The surface that the nanobody covers lies mostly along a helix at the C-terminal end of the target, where exposed leucine, phenylalanine and isoleucine side chains form a hydrophobic patch edged by lysines, histidines and serines. The target is the UBC core domain of ubiquitin-conjugating enzyme E2 S from Dictyostelium discoideum.

Target sequence: DVIKRVVKELKELNSSTLEGITLLPCEEDITNIEAVVTGPAGTPYEGGYFKARLILSSDFPRSPPKANFITKIFHPNVSKKGEICVNTLKKDWTEDLGLKHILLTIKCLLIVPNAESSLNEDASRLLLENYDDYCKHAKLFTSIHAS

Starting nanobody: EVQLLESGGGEVQPGGSLRLSCAASGFTISTYILSWYRQAPGKQREWVSTIFEDGYTDYAESVKGRFTISRDNAKNTLYLQMSSLRAEDTAVYYCAANNGSNLPGPGPGGLAADYWGQGTLVTVKP

The predicted pose of the binder on its target:
Amino acid sequence: DVIKRVVKELKELNSSTLEGITLLPCEEDITNIEAVVTGPAGTPYEGGYFKARLILSSDFPRSPPKANFITKIFHPNVSKKGEICVNTLKKDWTEDLGLKHILLTIKCLLIVPNAESSLNEDASRLLLENYDDYCKHAKLFTSIHAS
Amino acid sequence: EVQLLESGGGEVQPGGSLRLSCAASGFTISTYILSWYRQAPGKQREWVSTIFEDGYTDYAESVKGRFTISRDNAKNTLYLQMSSLRAEDTAVYYCAANNGSNLPGPGPGGLAADYWGQGTLVTVKP
Repeated sequence: DVIKRVVKELKELNSSTLEGITLLPCEEDITNIEAVVTGPAGTPYEGGYFKARLILSSDFPRSPPKANFITKIFHPNVSKKGEICVNTLKKDWTEDLGLKHILLTIKCLLIVPNAESSLNEDASRLLLENYDDYCKHAKLFTSIHAS
Repeated sequence: EVQLLESGGGEVQPGGSLRLSCAASGFTISTYILSWYRQAPGKQREWVSTIFEDGYTDYAESVKGRFTISRDNAKNTLYLQMSSLRAEDTAVYYCAANNGSNLPGPGPGGLAADYWGQGTLVTVKP
């Protein structure tokens, strides 16, 4: 069931620390997984700490979790409400993926944003049309919200 | 010489409105990222709102829906229209400007800016 799967995955995550990803303690609901993703060096998110939340449904791992950034971020694949768009949480989800894969995918989005799968049209337009301005927006958001 | 000069502060009753102005001299605001910050007595300076050179705006949750940032490039002036004012809005309000090359770095509150104004006091009386 969900609890057994989640306990197994959390144990595996705690035994293999991921660079730039820190699991937060689970306080009440083990199906609400929180982690802090450190902004990768060389990106406009550098120096930032971005809290992400994975919300597991009662039929996990059959259904993918929903993923949100709680920390406000200017990013093409993150809606203004924090929703994270990745294909592995939608059409490419399989039961054998897991929480580790999802967290690594979220970190990879900070490194390689995908303008074609946009949840933030302002961010996607700047990424495609004026990379310097995209970086200015993202850096300022990081300075204000994630520091 | 570069200057940012705030004006429009004063005393206002709860629920009232004020418009703050920040007149810039010595540089052209159209290519700058412009922000308002505020500092209440005994507290750290906090971010209020930002308007980017392309017109994109962003607001702190505490003021969203009540405050509107805008600018007039012809007058070289930044504005903050404040409405539905509350006692907790009492603070010295500062304008700040960033030249795209010197964006604020990570750190406490993101308070680095190329230019700061001297501040204008807004008091919301009970």

Structures and changes in binding are all computed predictions, not laboratory measurements. Residues are numbered sequentially along each chain, without an antibody numbering scheme. Each mutant is made from the parent sequence, meaning the best design so far.

At the start, the binder's F52 and Y56, in CDR2, meet the target around H137 and F141, while its framework residue W47 covers target I144 and H145. Salt bridges join binder E53 to target K136 and binder D58 to target K72. CDR3 follows the helix, its backbone hydrogen-bonded to target S143 and S147.

The first mutant, P to F at position 106, is about as likely to bind as the parent sequence, by the model. This CDR3 proline rests against target G47, and phenylalanine also reaches target T142, S143 and S147, while binder L103 loses contact with target K136. Covering more of this small-residue, polar edge brings no net benefit, and proline stays.

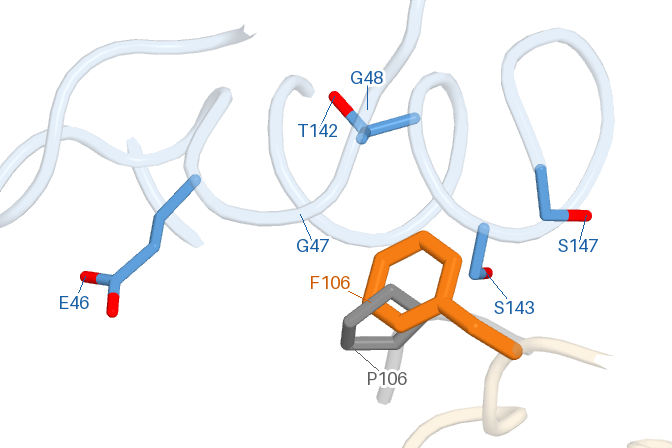
P to F at position 106, with the old side chain in gray, the new one in orange, and target residues including G47, T142, S143 and S147 in blue. These views use one predicted model apiece and draw its polar contacts as dashes; the text counts only contacts that most of the models share.

Combining T to D at position 31, D to N at position 54, G to S at position 100 and G to P at position 105 gives a far poorer predicted binder. In the parent sequence, T31 in CDR1 has no steady partner, D54 grazes target L126 and H137, G100 grazes target K136, and the G105 backbone bonds to target S143. The mutant cannot be placed reliably on the target, and the loss cannot be assigned to any one edit from this result.

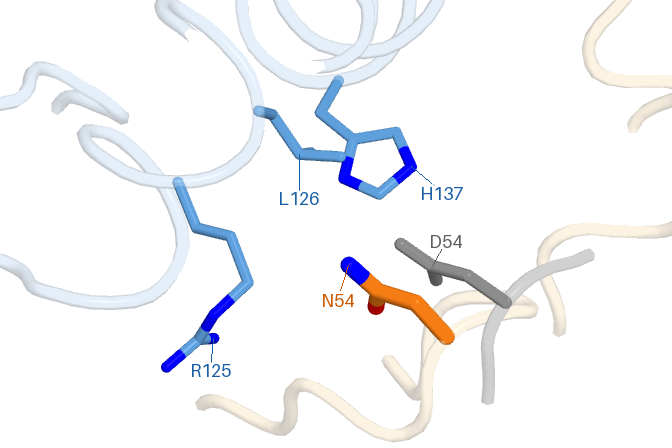
D to N at position 54, with target R125, L126 and H137.

For D to T at position 58, the predicted effect is strongly negative. The CDR2 aspartate pairs with target K72 and lies against target F141, whereas the mutant has no dependable bound structure. Threonine is uncharged and branched, so loss of the salt bridge is a plausible cause.

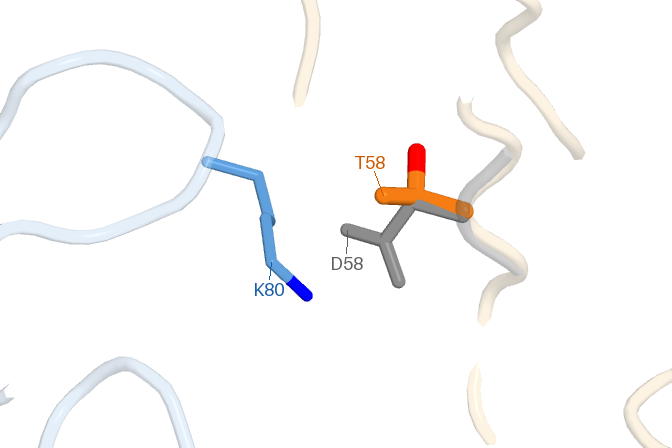
D to T at position 58, with target K80 and the old binder laid onto the new pose.

With G to P at position 107, the nanobody is much less likely to bind, by the model. The backbone of this CDR3 glycine hydrogen-bonds to target S147, and with proline no convincing complex emerges. Proline lacks an amide hydrogen and sharply restricts backbone angles, either of which may prevent the loop from fitting.

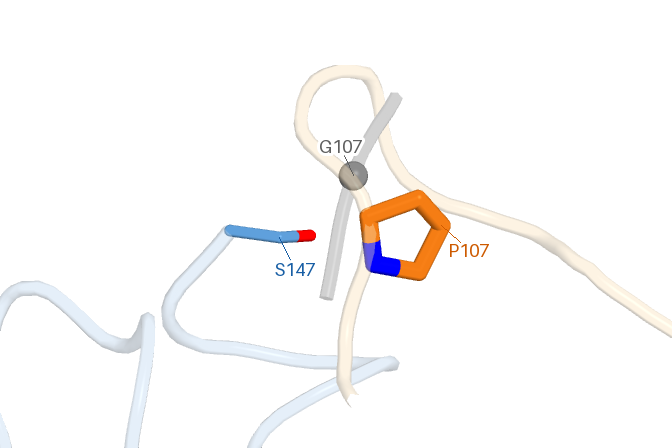
G to P at position 107, with target S147.

On its own, D to N at position 54 makes a far poorer predicted binder. The CDR2 aspartate only brushes target L126 and H137, yet replacing it with an amide of nearly the same shape leaves the binder's placement uncertain. Such light contacts do not explain the loss, although the carboxylate's charge or its ability to accept hydrogen bonds may matter. This edit could be enough to account for the earlier combination that contains it.

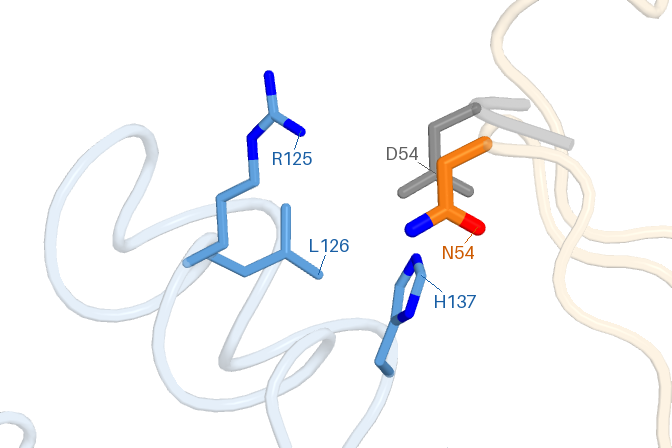
D to N at position 54, beside target R125, L126 and H137.

The edit G to V at position 107 has a large positive predicted effect. The glycine's hydrogen bond to target S147 gives way to a glancing touch, so the valine's own contacts offer little explanation. Elsewhere, binder I33 and L103 gain contact with target L140, binder W47 meets target K72, and binder E53 is no longer near the like charge of target D133. Valine may steady a glycine-rich loop in a useful shape without the stricter constraints of proline. This mutant becomes the parent sequence.

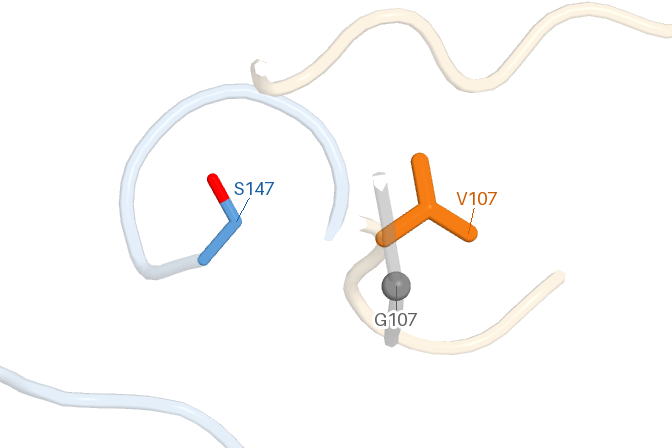
G to V at position 107, with target S147.

A mutant with A to F at position 113 is far less likely to bind, by the model. The CDR3 alanine has no steady contact, and the new ring reaches target I144. Binder P106 gains target A146 but loses S143, while binder I33 and L103 both lose target K136. The bulky ring may shift the loop at a cost greater than the hydrophobic contact repays, and the edit is dropped.

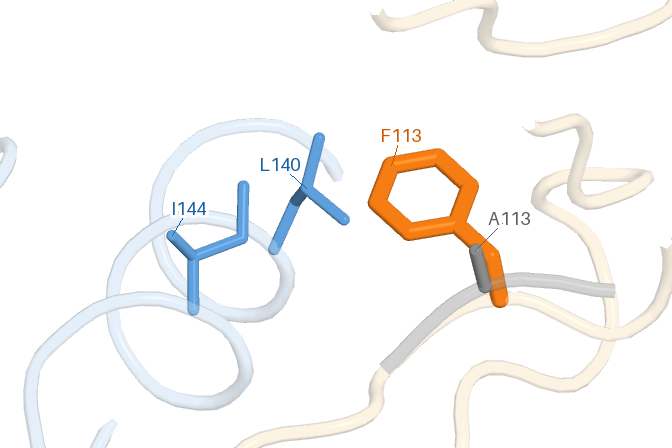
A to F at position 113, with target L140 and I144.

Changing G to S at position 100 yields a better predicted binder. Where the CDR3 glycine hardly reaches target K136, serine sits against it, while binder I33 gives up its contact with that lysine. A small polar side chain may suit this charged margin and may also reduce the loop's flexibility. S100 joins V107 in the parent sequence.

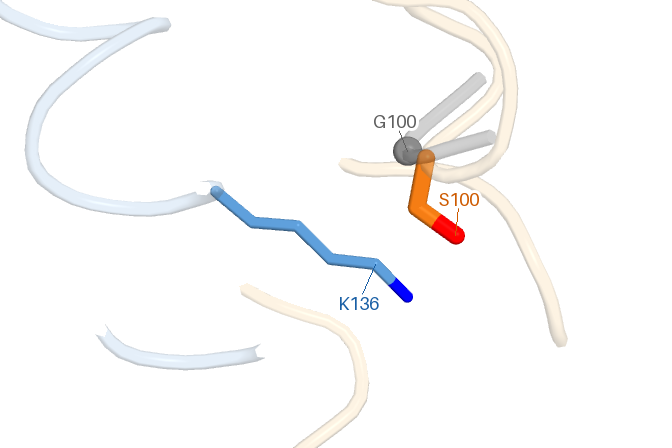
G to S at position 100, with target K136.

The predicted effect of G to P at position 105 is negative. Both residues only skim target K139 and S143. Binder L111 gains contact with target S143 and I144, and binder D58 presses against target K72, but binder P106 comes away from target S143. The cost may lie in the shape that proline imposes on CDR3, and glycine is retained.

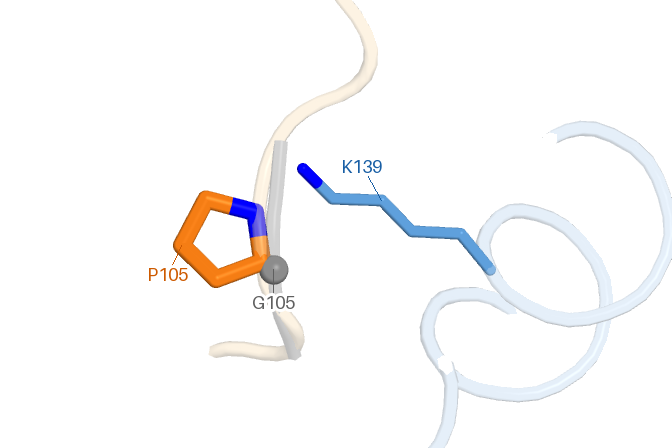
G to P at position 105, with target K139.

The edit P to A at position 106 leaves predicted binding about the same. In this parent sequence the proline touches target G47, T142, S143 and S147, of which alanine keeps only G47. Binder L103 also loses its packing and backbone bond with target K139. As with phenylalanine, the extent of contact here seems to matter little, and the parent sequence stands.

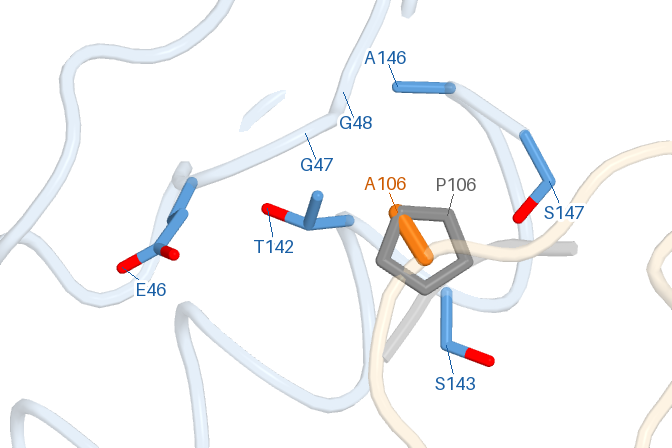
P to A at position 106, with target residues including G47, T142, S143 and S147.

Together, E to D at position 53, L to V at position 103, P to A at position 106 and A to P at position 112 make a slightly better predicted binder. The binder's shorter D53 loses the salt bridge to target K136, while V103 keeps leucine's contacts with target K136, K139 and L140. Binder A106 lies against target G47, T142 and S147 and forms a backbone bond to S143. Binder P112 settles onto target L140, S143 and I144, where alanine only grazes S143. The modest gain belongs to the group, and all four edits enter the parent sequence.

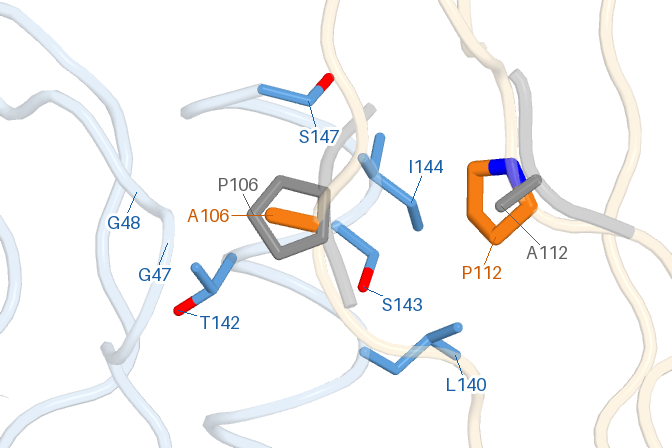
P to A at position 106 and A to P at position 112, with target residues including G47, L140, S143 and I144.

In this new background, G to P at position 105 makes the nanobody less likely to bind, by the model. The backbone bond to target S143 survives, and binder D58 gains packing against target K72 and K80. However, binder W47, A106 and P112 lose contact with target F141, S147 and L140, respectively. Proline again appears to alter how other residues sit.

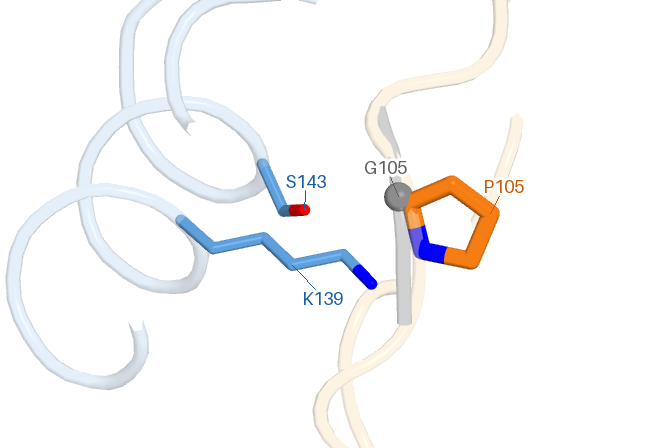
G to P at position 105, with target K139 and S143.

For P to S at position 112, the predicted effect is roughly neutral. Serine gives up the proline's contacts with target L140, S143 and I144, and binder residues 104 to 106 lose their backbone bonds to target S143. Binder P104 moves against target L140, which may compensate. CDR3 seems to have more than one acceptable arrangement, and the parent sequence keeps its proline.

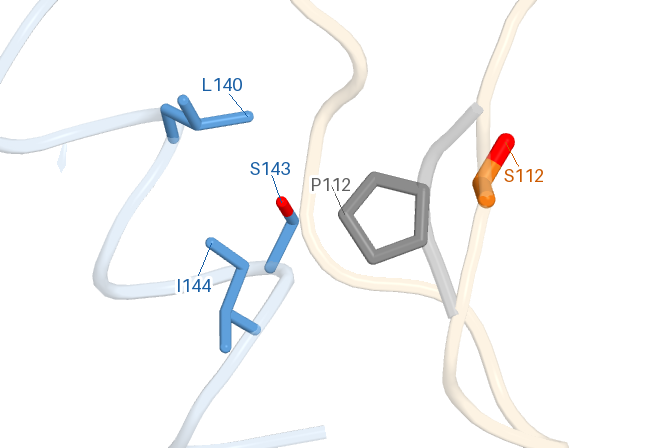
P to S at position 112, with target L140, S143 and I144.

A mutant carrying N to I at position 98, V to I at position 103, G to P at position 105 and V to S at position 107 is about as good a predicted binder as the parent sequence. Binder positions 98 and 107 still only brush target L140 and S147, respectively, and I103 preserves valine's contacts. Binder P105 loses the bond to target S143, while framework E61 gains target K81. Since this proline is unfavorable alone, the other edits presumably offset it. None is carried forward.

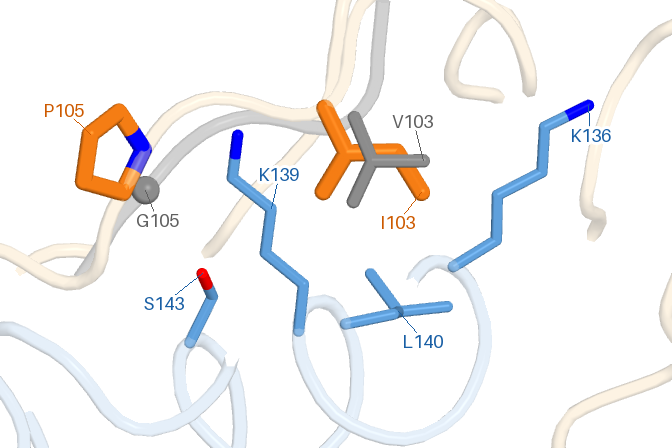
V to I at position 103 and G to P at position 105, with target K136, K139, L140 and S143.

The set T to V at position 50, P to I at position 104, G to W at position 105 and G to L at position 109 has a strongly negative predicted effect. In the parent sequence, P104 and G105 bond through their backbones to target S143, T50 lightly touches target L140 and I144, and G109 skims target S147. The mutant has no trustworthy placement. Added hydrophobic bulk may keep CDR3 from lying along the helix, but the edits cannot be separated.

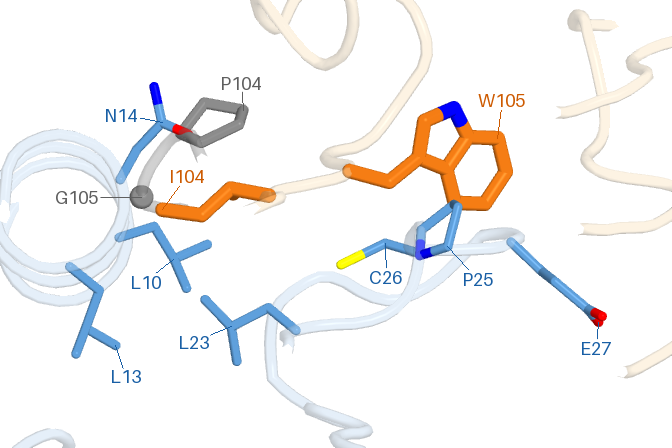
P to I at position 104 and G to W at position 105, with target residues including L10, L13 and L23 and the old binder laid onto the new pose.

Changing Y to R at position 56 produces a much poorer predicted binder. The CDR2 tyrosine nestles among target F74, D122, H137 and F141, and with arginine the complex is no longer well defined. A flexible, charged side chain is probably a poor substitute for a ring in this largely aromatic site, even with an aspartate nearby.

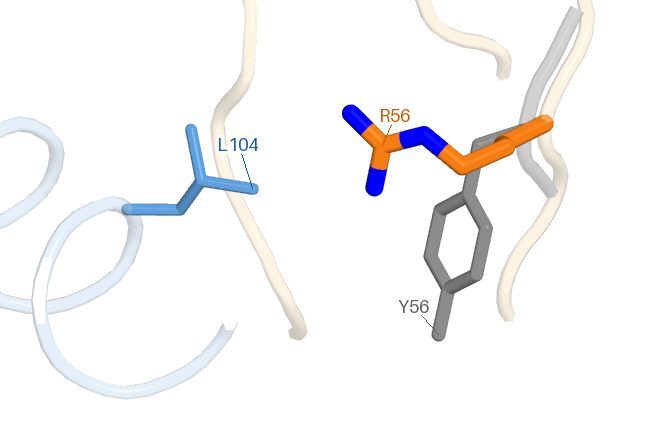
Y to R at position 56, with target L104 and the old binder laid onto the new pose.

With S to G at position 100, V to L at position 103, A to P at position 106 and V to G at position 107, the mutant is less likely to bind, by the model. All four edits restore starting residues. Binder G100 still grazes target K136, but L103 keeps only its packing on target K139, and positions 106 and 107 lose steady contact. Binder Y56 also leaves target F141 and gains a hydrogen bond to target N120. The result fits the earlier gains from replacing the two glycines, although it isolates neither.

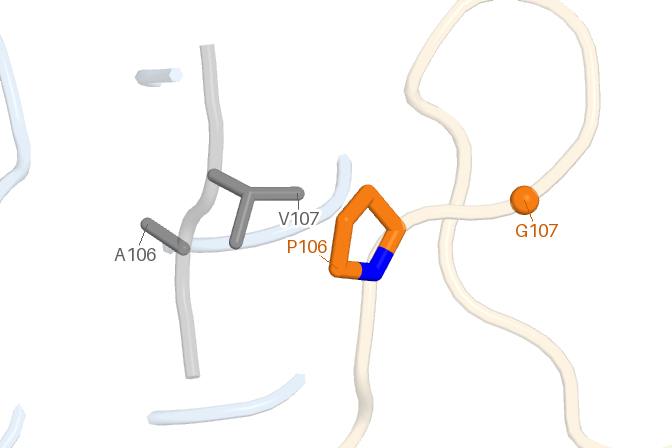
A to P at position 106 and V to G at position 107, with the old binder laid onto the new pose.

The best design is therefore the standing parent sequence, a far better predicted binder than the start, with a confidently modelled interface. Its changed residues are D53, S100, V103, A106, V107 and P112.

Final nanobody: EVQLLESGGGEVQPGGSLRLSCAASGFTISTYILSWYRQAPGKQREWVSTIFDDGYTDYAESVKGRFTISRDNAKNTLYLQMSSLRAEDTAVYYCAANNSSNVPGAVPGGLPADYWGQGTLVTVKP

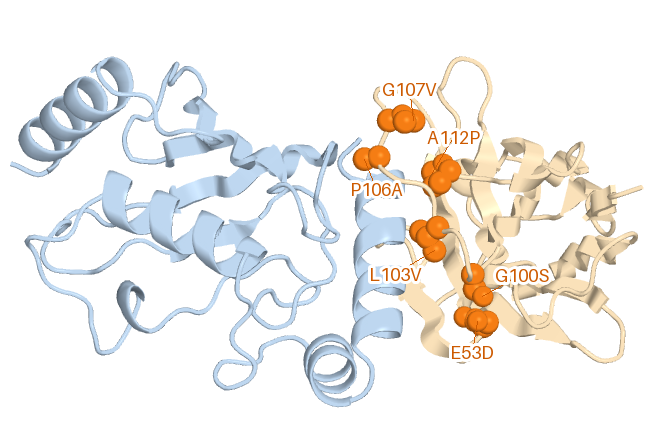
The whole final complex, with the target in pale blue, the binder in pale orange and side chains that differ from the start as orange spheres.

Against this target, the predictions favor aromatic cover of the patch around target L140, F141 and I144, supplied by binder W47, F52 and Y56, although only Y56 is tested by an edit. They also favor aspartate at binder position 58, paired with target K72, and at position 54, which hydrogen-bonds to target H137 in the final complex. The salt bridge from binder position 53 appears dispensable.

In CDR3, the predictions favor a backbone that can follow the helix past target K139, S143 and S147, with valine at binder position 107, serine at 100, glycine at 105 and an aliphatic residue at 103. Positions 106 and 112 tolerate the alternatives tried. The edits to avoid, by the model, are asparagine at 54, arginine at 56, threonine at 58, proline at 107, a lone change to proline at 105 and phenylalanine at 113. Along this loop, a suitable shape appears to count for more than added contact.